Side-chain changes in a minibinder against 7,8-dihydroneopterin aldolase

The target was 7,8-dihydroneopterin aldolase from unclassified Betaproteobacteria.

Target sequence: MDTIFIRQLRLLAWIGLYRHEKVTPQTIEIDLEIALAGDAVFKTGKVGDTIDYGVVVEHISALLTKERFGLVENLAERIANLILEDFKSPRVKVSVAKLGALREAQRVGVTVERTRE

Starting binder sequence: DDIFDVLRKYLPEEVVEELEENYGNGHLIESENAMFVIQAFPDVDENGEDIFNVMFYFLKDGKQYQQSVDAKKEPERLKEVYEKFLELFRASQ

Predicted structure:
């Protein structure tokens, strides 16, 4: 299955259950693998036959400034559903990690994979 | 070299104190119109070498603008980028 990918996308998000996390946003790192519905773009080279990753980032950025999340699991699920619905992708793999949340670990997060029904 | 002592050479003391005390949470300045956020954390570069990343964010009108500085490799850029983002924030008032 052919995918486009975005790796190490870093954005601010309000994420977490502690009071300070509700006030101050944190850098998160997002990794995406987004399945294409078909392979036409490989012959045509037309932007309309693929998924525009610049627009994907715009949609995610807008989401993160409007919505607040308790758990990384909630955010990962929301991003996956956004991709499937807004970009008509049949399948997406989403990793969301907090950076700097633990002194002992560079990343803590979740990976989800979702398919369009 | 203590990385926060390096940061103190280029950033205001009160900013560095928050970055040191609020590891992972950063420094925040906000108004009704805009937000300026600084966050710092250990990181790795594209070659797998350890760096110390200082992220600068300016948020306005539902958009995030960001720039990062590797405080180990290019610490002198910290002051320039800090002042740039502070001016963006001040101009948005």
């Amino acid at each position: 299955m052919d995918t486009i990918f975005i790796r190490q996308l870093r954005l601010l998000a309000w994420i977490g259950l502690y009071r300070h996390e509700k006030v101050t946003p944190q850098t998160i790192e997002i990794d995406l693998e987004i399945a294409l519905a078909g392979d036409a773009v490989f012959k045509t080279g037309k932007v309309g036959d693929t998924i525009d990753y610049g627009v994907v980032v715009e949609h995610i950025s807008a989401l993160l400034t409007k919505e607040r999340f308790g758990l990384v699991e909630n955010l990962a699920e929301r991003i996956a559903n956004l991709i499937l619905e807004d970009f008509k992708s049949p399948r997406v793999k989403v990793s969301v990690a907090k950076l700097g949340a633990l002194r002992e670990a560079q990343r803590v997060g979740v990976t989800v994979e979702r398919t369009r029904e | 070299d203590d990385i926060f002592d390096v940061l103190r050479k280029y950033l205001p003391e009160e900013v560095v104190e928050e970055l040191e005390e609020n590891y992972g949470n950063g420094h925040l300045i906000e108004s009704e119109n805009a937000m300026f956020v600084i966050q710092a954390f250990p990181d790795v570069d594209e070659n797998g070498e350890d760096i110390f990343n200082v992220m600068f964010y300016f948020l306005k009108d539902g958009k995030q603008y960001q720039q990062s500085v590797d405080a180990k490799k290019e610490p002198e850029r910290l002051k320039e980028v800090y002042e740039k983002f502070l001016e963006l924030f001040r101009a948005s008032q």

All structures and binding outcomes described here were computed, and none was measured in an experiment.

1. The first variant made three changes to the starting binder, the initial template: Met35Ala, Tyr57Phe and Glu74Asp. Met35 had rested on target Trp14 and Pro25, Tyr57 had covered target Leu11, Leu12 and Thr27, hydrogen-bonding to the last, and Glu74 had no lasting contact. By the model's reckoning, the variant bound about as well as the template, which was kept. Ala35 lost its contacts and Phe57 held only the two leucines, while binder Met55 gained target Arg10, perhaps in compensation.

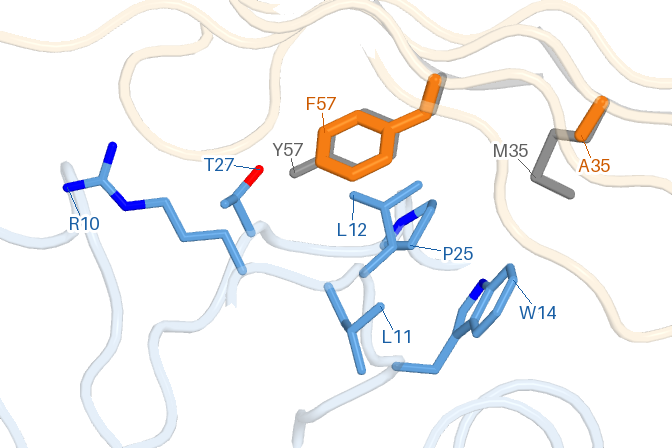
Tyr57Phe and Met35Ala, with old side chains in gray, new ones in orange, and target residues including Leu12, Trp14 and Thr27 in blue. These views use one predicted model apiece and draw its polar contacts as dashes; the text counts only contacts that most of the models share.

2. Val44Ile, Asn53Tyr and Tyr57Glu altered the binder's second and third strands. Val44 had grazed target Gln106 and Asn53 target Arg10, whereas Tyr57 had lain against target Leu11, Leu12 and Thr27. Predicted binding was far weaker than the template's. The binder could not be placed reliably, so no new contacts could be read. A carboxylate beside two leucines is a plausible cause, since burying a charge is costly.

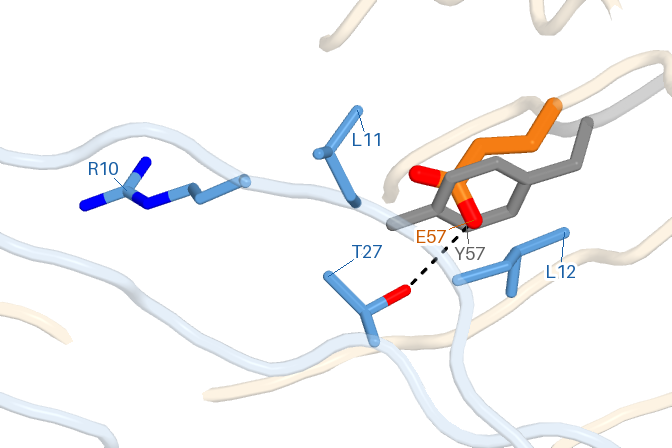
Tyr57Glu with target Arg10, Leu11, Leu12 and Thr27.

3. Next came Tyr23Ile, Val37Thr and Leu59Lys. Tyr23 had leaned on target Arg103, Val37 on target Leu12 and Pro25, and Leu59 on target Leu12 and Trp14. The variant's computed affinity sank below the template's. Ile23 only brushed target Gly100, Thr37 kept Leu12 alone, and Lys59 traded its packing for a hydrogen bond to target Thr65. Binder Gln64 also lost its bond to the Leu12 backbone. Polar side chains probably suited this hydrophobic patch poorly.

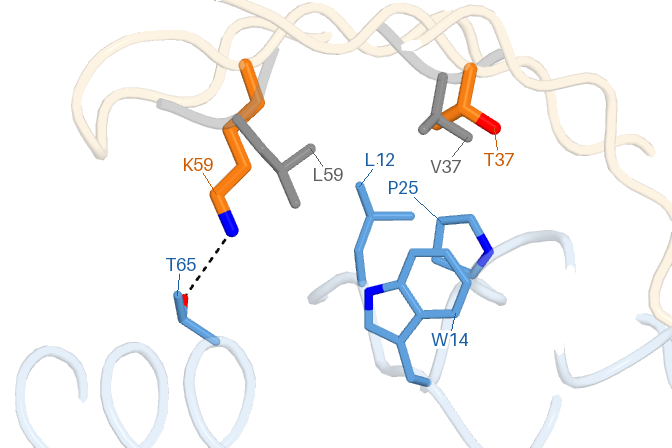
Leu59Lys and Val37Thr with target Leu12, Trp14, Pro25 and Thr65.

4. Glu18Thr was combined with Asn25Gln and Gln66Met. Glu18, in a helix, had no stable target contact, while Asn25 had hydrogen-bonded to target His20 and Gln66 to the backbone of target Arg10. The changes seemed to do little to predicted binding, and the template stayed. Gln25 still lay against His20 and Met66 skimmed Arg10, but both hydrogen bonds were gone, suggesting that neither was essential.

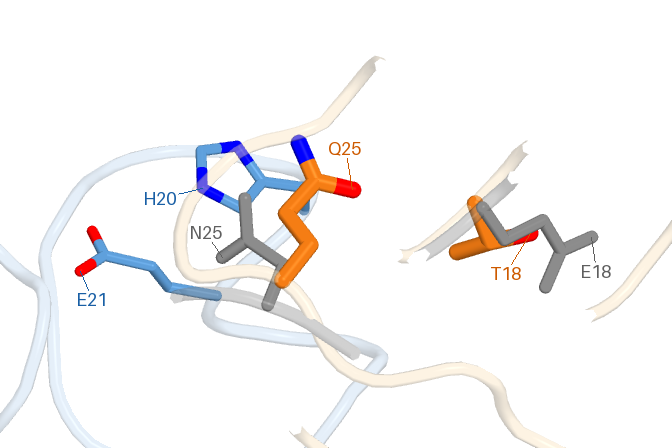
Asn25Gln and Glu18Thr with target His20 and Glu21.

5. Gly26Ala, Val44Asp and Asn53Thr replaced lightly engaged residues. Gly26 had no steady partner, Val44 had just reached target Gln106, and Asn53 had grazed target Arg10. Modelled binding improved, and this variant became the template. Asp44 formed a salt bridge with target Arg107, while Ala26 brushed target Thr24 and Pro25 and Thr53 stayed at the fringe of Arg10. The new charge pair is the most evident explanation, although it was not tested alone.

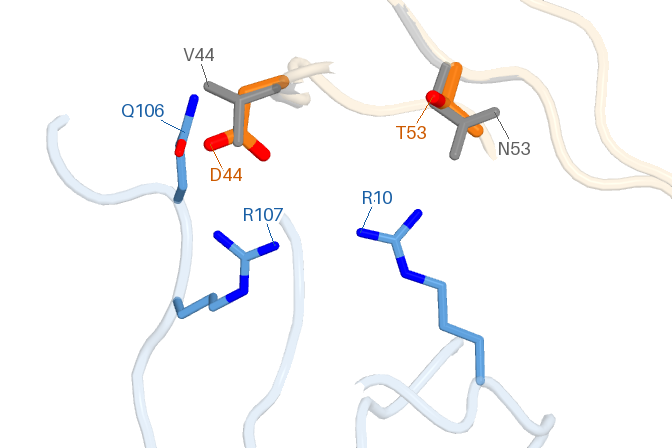
Val44Asp and Asn53Thr with target Arg10, Gln106 and Arg107.

6. Leu28His, Phe41Ala and Leu59Tyr spanned three strands. Leu28 had lightly touched target Val23, Thr24 and Pro25, Phe41 had bridged target Thr27 and Leu99, and Leu59 had sat on target Leu12 and Trp14. The model rated this variant a far weaker binder than the template. His28 settled on Thr24, but Ala41 no longer reached Thr27 and Tyr59 left Leu12. New hydrogen bonds from binder Asp43 and Asp50 to target Gln106 apparently could not replace the lost packing.

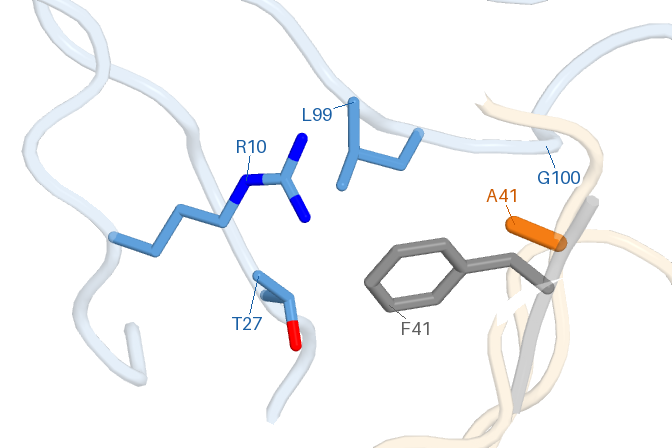
Phe41Ala with target Arg10, Thr27, Leu99 and Gly100.

7. Gln39Val, Gln64Tyr and Gln66Trp exchanged three glutamines, which had hydrogen-bonded to the target backbone at Thr27, Leu12 and Arg10, respectively. Binding, as computed, was far weaker than that of the template. Val39 and Tyr64 made only glancing contacts, and Trp66 made no lasting one. A glutamine amide can both donate and accept hydrogen bonds along an exposed strand edge, and the more hydrophobic replacements presumably could not fill that role.

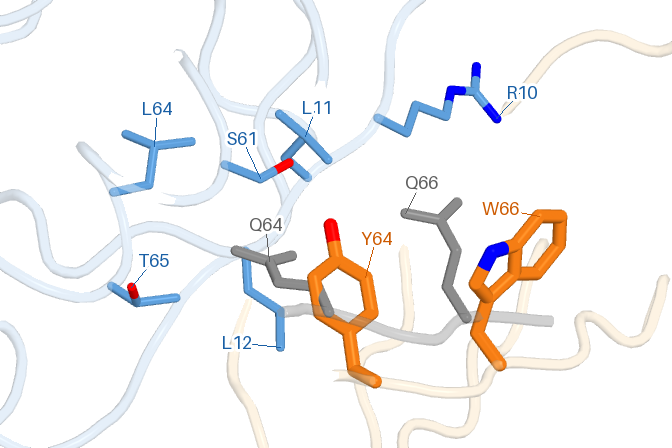
Gln64Tyr and Gln66Trp with target Arg10, Leu11, Leu12 and Ser61.

8. This variant carried Asp2Lys, Glu18Phe, Asn25Met and Gln66Ser. In the current template, only Gln66 of the four had held a steady contact, its bond to the backbone of target Arg10. Predicted affinity rose above the template's, and all four changes were carried forward. Met25 lay against target His20, while the other three had no stable partner. Binder Leu28 also settled on target Thr24, and binder Asp43 gained a backbone hydrogen bond to target Gln106. These additions may have outweighed the lost bond.

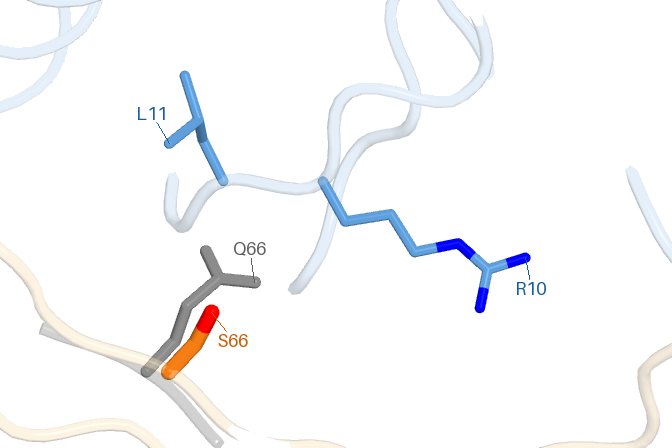
Gln66Ser with target Arg10 and Leu11.

9. Gly24Ser, Phe41Leu and Gln64Gly followed. Gly24 had skimmed target Leu99 and Gly100, Phe41 had covered target Thr27 and Leu99, and Gln64 had rested on target Leu11 and Leu12 while bonding to the latter's backbone. In the model, the changes seemed to hurt badly. Ser24 met Gly100, but Leu41 kept only Leu99 and Gly64 lost every contact. Binder Gln39 also stopped packing against target Gln26 and Thr27. The smaller side chains at 41 and 64 probably left the target's strands poorly covered.

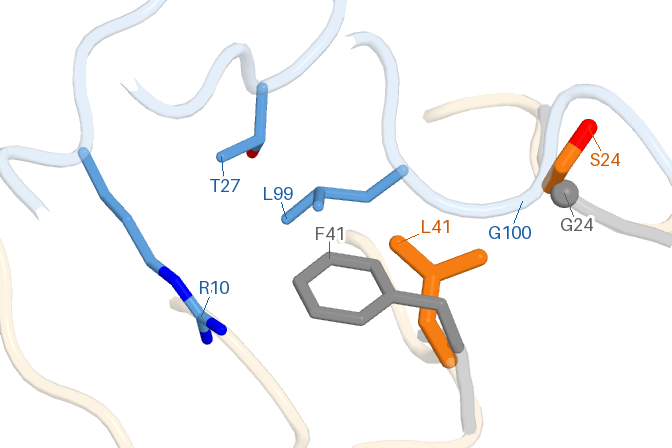
Phe41Leu and Gly24Ser with target Thr27, Leu99 and Gly100.

10. Pro42Asp was tried with Tyr57Leu and Gln64Phe. Pro42 had brushed target Gln106, while Tyr57 and Gln64 had shared target Leu11 and Leu12, each adding a hydrogen bond to the interface. Computed binding worsened greatly. Asp42 made a salt bridge with target Arg103 and Phe64 reached target Thr65, but positions 57 and 64 gave up Leu11 and both hydrogen bonds. An added charge pair apparently could not offset those losses.

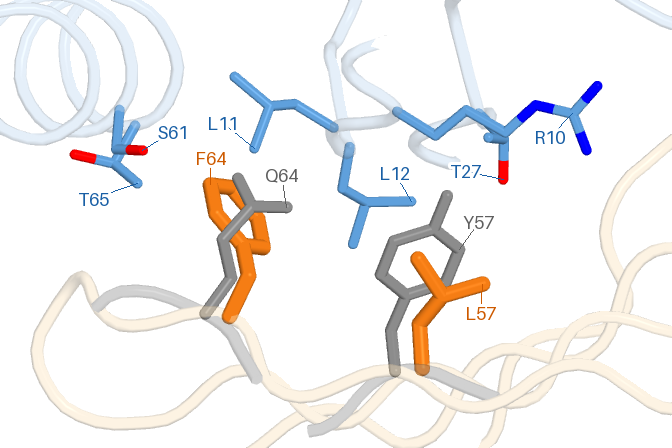
Gln64Phe and Tyr57Leu with target Leu11, Leu12, Thr27 and Thr65.

11. The next changes were Tyr57His, Gly62Thr and Ser66Asp. Tyr57 had spanned target Leu11, Leu12 and Thr27, Gly62 had grazed target Ser61 and Thr65, and Ser66 had been unengaged. By the model's estimate, this was a much weaker binder than the template. His57 preserved the hydrogen bond to Thr27 but packed only against Leu12, and Thr62 and Asp66 made slight contacts. Alongside variant 1, this hints that a large hydrophobic ring at 57 mattered more than the hydrogen bond.

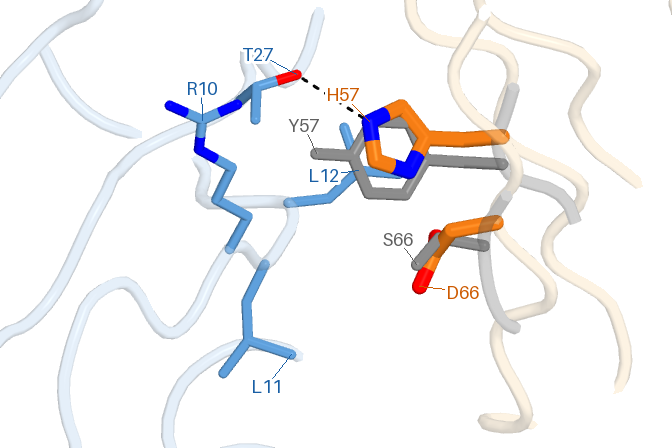
Tyr57His and Ser66Asp with target Arg10, Leu11, Leu12 and Thr27.

12. Leu28Arg, Val37Tyr, Asp44Glu and Tyr57Phe came together. Leu28 had touched target Thr24, Val37 target Leu12, Asp44 target Arg107, and Tyr57 target Leu11, Leu12 and Thr27. The variant's expected binding was far weaker than the template's. Arg28 bonded to the backbone of target Val23 and both new rings found packing partners, but Glu44 lay against target Gln106 without the salt bridge. Since Phe57 was tolerated in variant 1, the missing bridge or crowding by Tyr37 seems a likelier cause, though the contacts do not fully explain so large a drop.

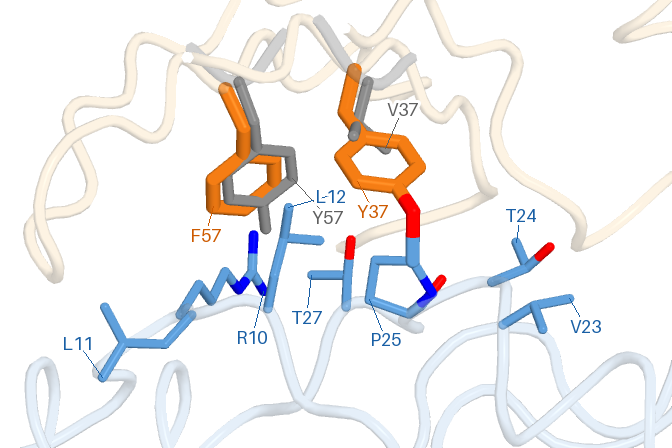
Tyr57Phe and Val37Tyr with target Arg10, Leu11, Leu12, Pro25 and Thr27.

13. This variant combined Gly24Met, Met35Trp, Gln39Ser and Pro42Leu. Gly24 and Pro42 had made marginal contacts, Met35 had rested on target Trp14, and Gln39 had lain along target Gln26 and Thr27, bonding to the threonine's backbone and side chain. Modelled affinity fell far below the template's. Met24 reached target Gly100 and Leu42 stayed marginal, but Trp35 disengaged and Ser39 kept only the side-chain bond. Serine was probably too short to stand in for glutamine, though the other changes may have contributed.

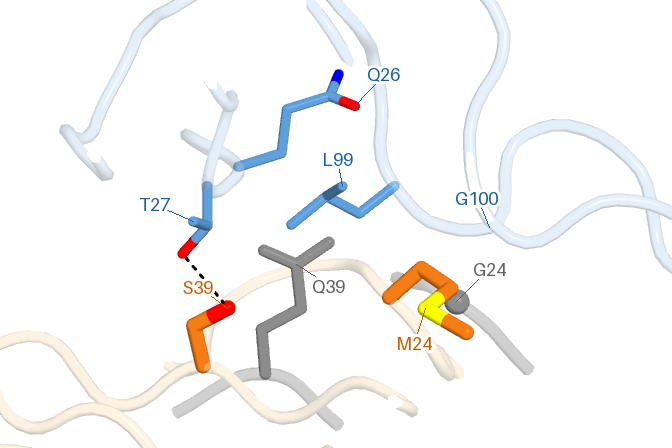
Gln39Ser and Gly24Met with target Gln26, Thr27, Leu99 and Gly100.

14. Lys2Asp, Met25Asn and Ala26Gly restored starting residues, alongside Lys84Arg. Met25 had lain on target His20, Ala26 had brushed target Thr24 and Pro25, and neither lysine had a steady partner. The changes seemed to harm predicted binding. Asn25 hydrogen-bonded to Thr24 and Gly26 bonded backbone to backbone with Pro25, but the His20 packing vanished, binder Leu28 left Thr24, and binder Asp43 lost a salt bridge to target Arg107. The loop may have gained its bonds at the expense of more useful contacts.

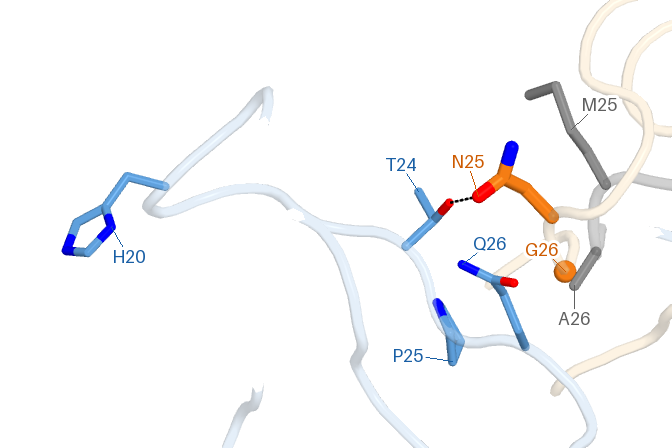
Met25Asn and Ala26Gly with target His20, Thr24, Pro25 and Gln26.

15. Tyr23Arg was joined by Phe41Thr, Asp43Thr and Asp50Thr. Tyr23 had leaned on target Arg103 and Phe41 on target Thr27 and Leu99. Asp43 had paired with target Arg10 and Arg107, and both aspartates had bonded to target Gln106. Binding worsened sharply in the prediction. Arg23 lost contact, Thr41 kept only Leu99, Thr43 merely rested on Arg10, and Thr50 grazed Gln106. Removing acids and adding a positive charge probably clashed with this arginine-rich surface.

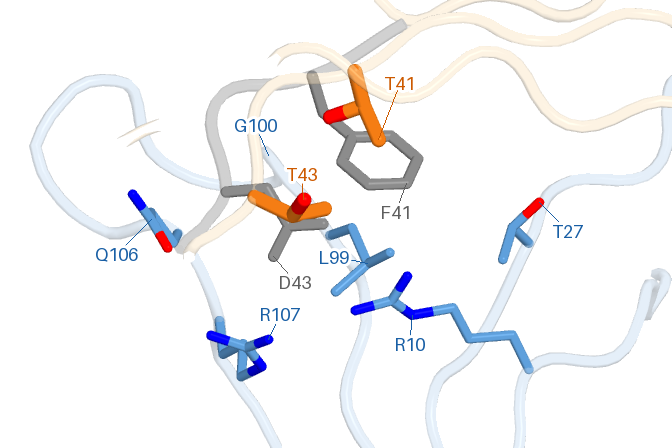
Asp43Thr and Phe41Thr with target Arg10, Thr27, Leu99, Gln106 and Arg107.

16. Ala26Gly, Leu28Tyr, Met35Arg and Asp44Glu were tried next. Ala26 had skimmed target Thr24 and Pro25, Leu28 had sat on Thr24, Met35 on target Trp14, and Asp44 had paired with target Arg107. The model judged the variant a weaker binder than the template. Gly26 bonded to the Pro25 backbone and Tyr28 covered target Val23 and Pro25. However, Arg35, still on Trp14, came close to target Arg68, and neither Glu44 nor binder Asp43 paired with Arg107. Poorer electrostatics likely outweighed the added contacts.

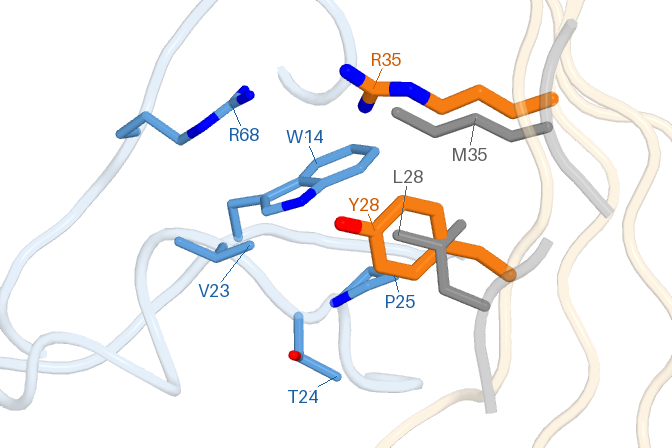
Leu28Tyr and Met35Arg with target Trp14, Val23, Pro25 and Arg68.

17. Phe4Tyr, Leu28Met and Glu87Ser altered two helices and the first strand. Of the old residues, only Leu28 had steadily touched the target, at Thr24. Computed binding was stronger than that of the template, which this variant replaced. Met28 stayed on Thr24, Tyr4 and Ser87 made no lasting contact, and binder Met35 gained target Pro25 while binder Gln39 lost packing on target Thr27. A flexible methionine may have fitted better, but these small shifts do not clearly explain the gain.

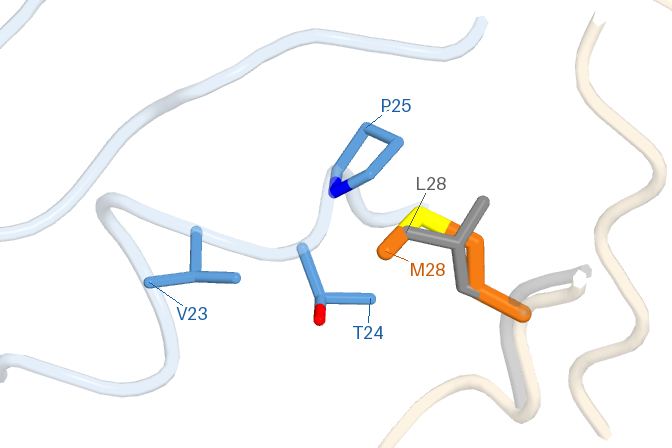
Leu28Met with target Val23, Thr24 and Pro25.

18. Met25Lys, Met35Trp and Leu59Asp replaced three nonpolar residues. Met25 had touched target His20, Met35 target Trp14 and Pro25, and Leu59 target Leu12 and Trp14. Predicted affinity dropped far below the template's. Trp35 lay against Leu12 and Trp14, but Lys25 disengaged and Asp59 only brushed target Thr65. As in variant 3, a charged residue at 59 left the hydrophobic patch, which probably contributed to the loss.

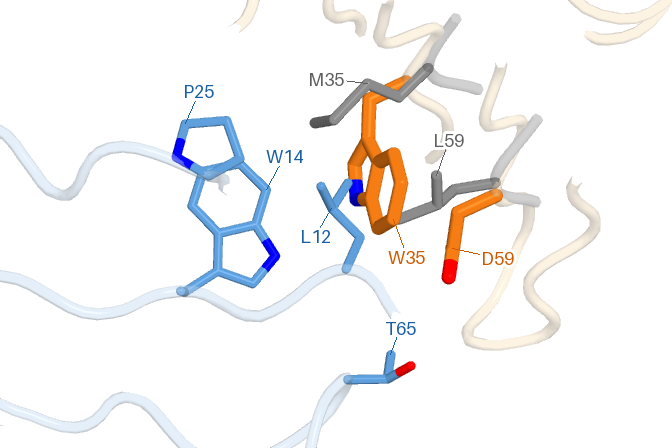
Met35Trp and Leu59Asp with target Leu12, Trp14, Pro25 and Thr65.

The best design overall was variant 17, which had a confidently modelled interface and was predicted to bind far better than the start. It carried Gly26Ala, Val44Asp and Asn53Thr from variant 5; Asp2Lys, Glu18Phe, Asn25Met and Gln66Ser from variant 8; and its own Phe4Tyr, Leu28Met and Glu87Ser.

Final binder sequence: DKIYDVLRKYLPEEVVEFLEENYGMAHMIESENAMFVIQAFPDDDENGEDIFTVMFYFLKDGKQYSQSVDAKKEPERLKEVYEKFLSLFRASQ

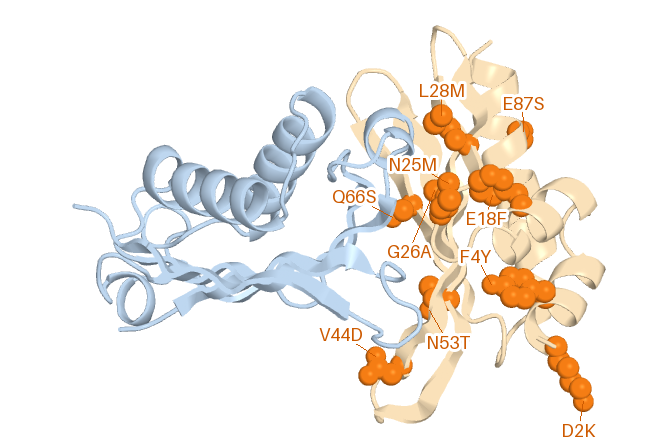
The whole final complex, with the target in pale blue, the binder in pale orange, and side chains that differ from the start as orange spheres.

Because changes always came in groups, the preferences at single positions are inferences. The predictions favored binder strands that covered target Leu11, Leu12, Trp14, Thr27 and Leu99, with phenylalanine at 41, tyrosine or possibly phenylalanine at 57, valine at 37 and leucine at 59. They also favored glutamines at 39 and 64 to hydrogen-bond to the target backbone, and aspartates at 43 and 44 facing target Arg10 and Arg107. Around these, binder Tyr23 lay on target Arg103, and methionines at 25, 28 and 35 covered target His20, Thr24 and Trp14, respectively.

The predictions disfavored variants with a charge at binder position 57 or 59, smaller side chains at 39, 41 or 57, or any tested replacement of Gln64. The same held for arginine placed near the target's arginines and for glutamate at 44, which kept the charge but missed the salt bridge. The hydrogen bonds from positions 25 and 66 appeared dispensable, and new polar contacts generally did not rescue predicted binding once the central packing was disturbed.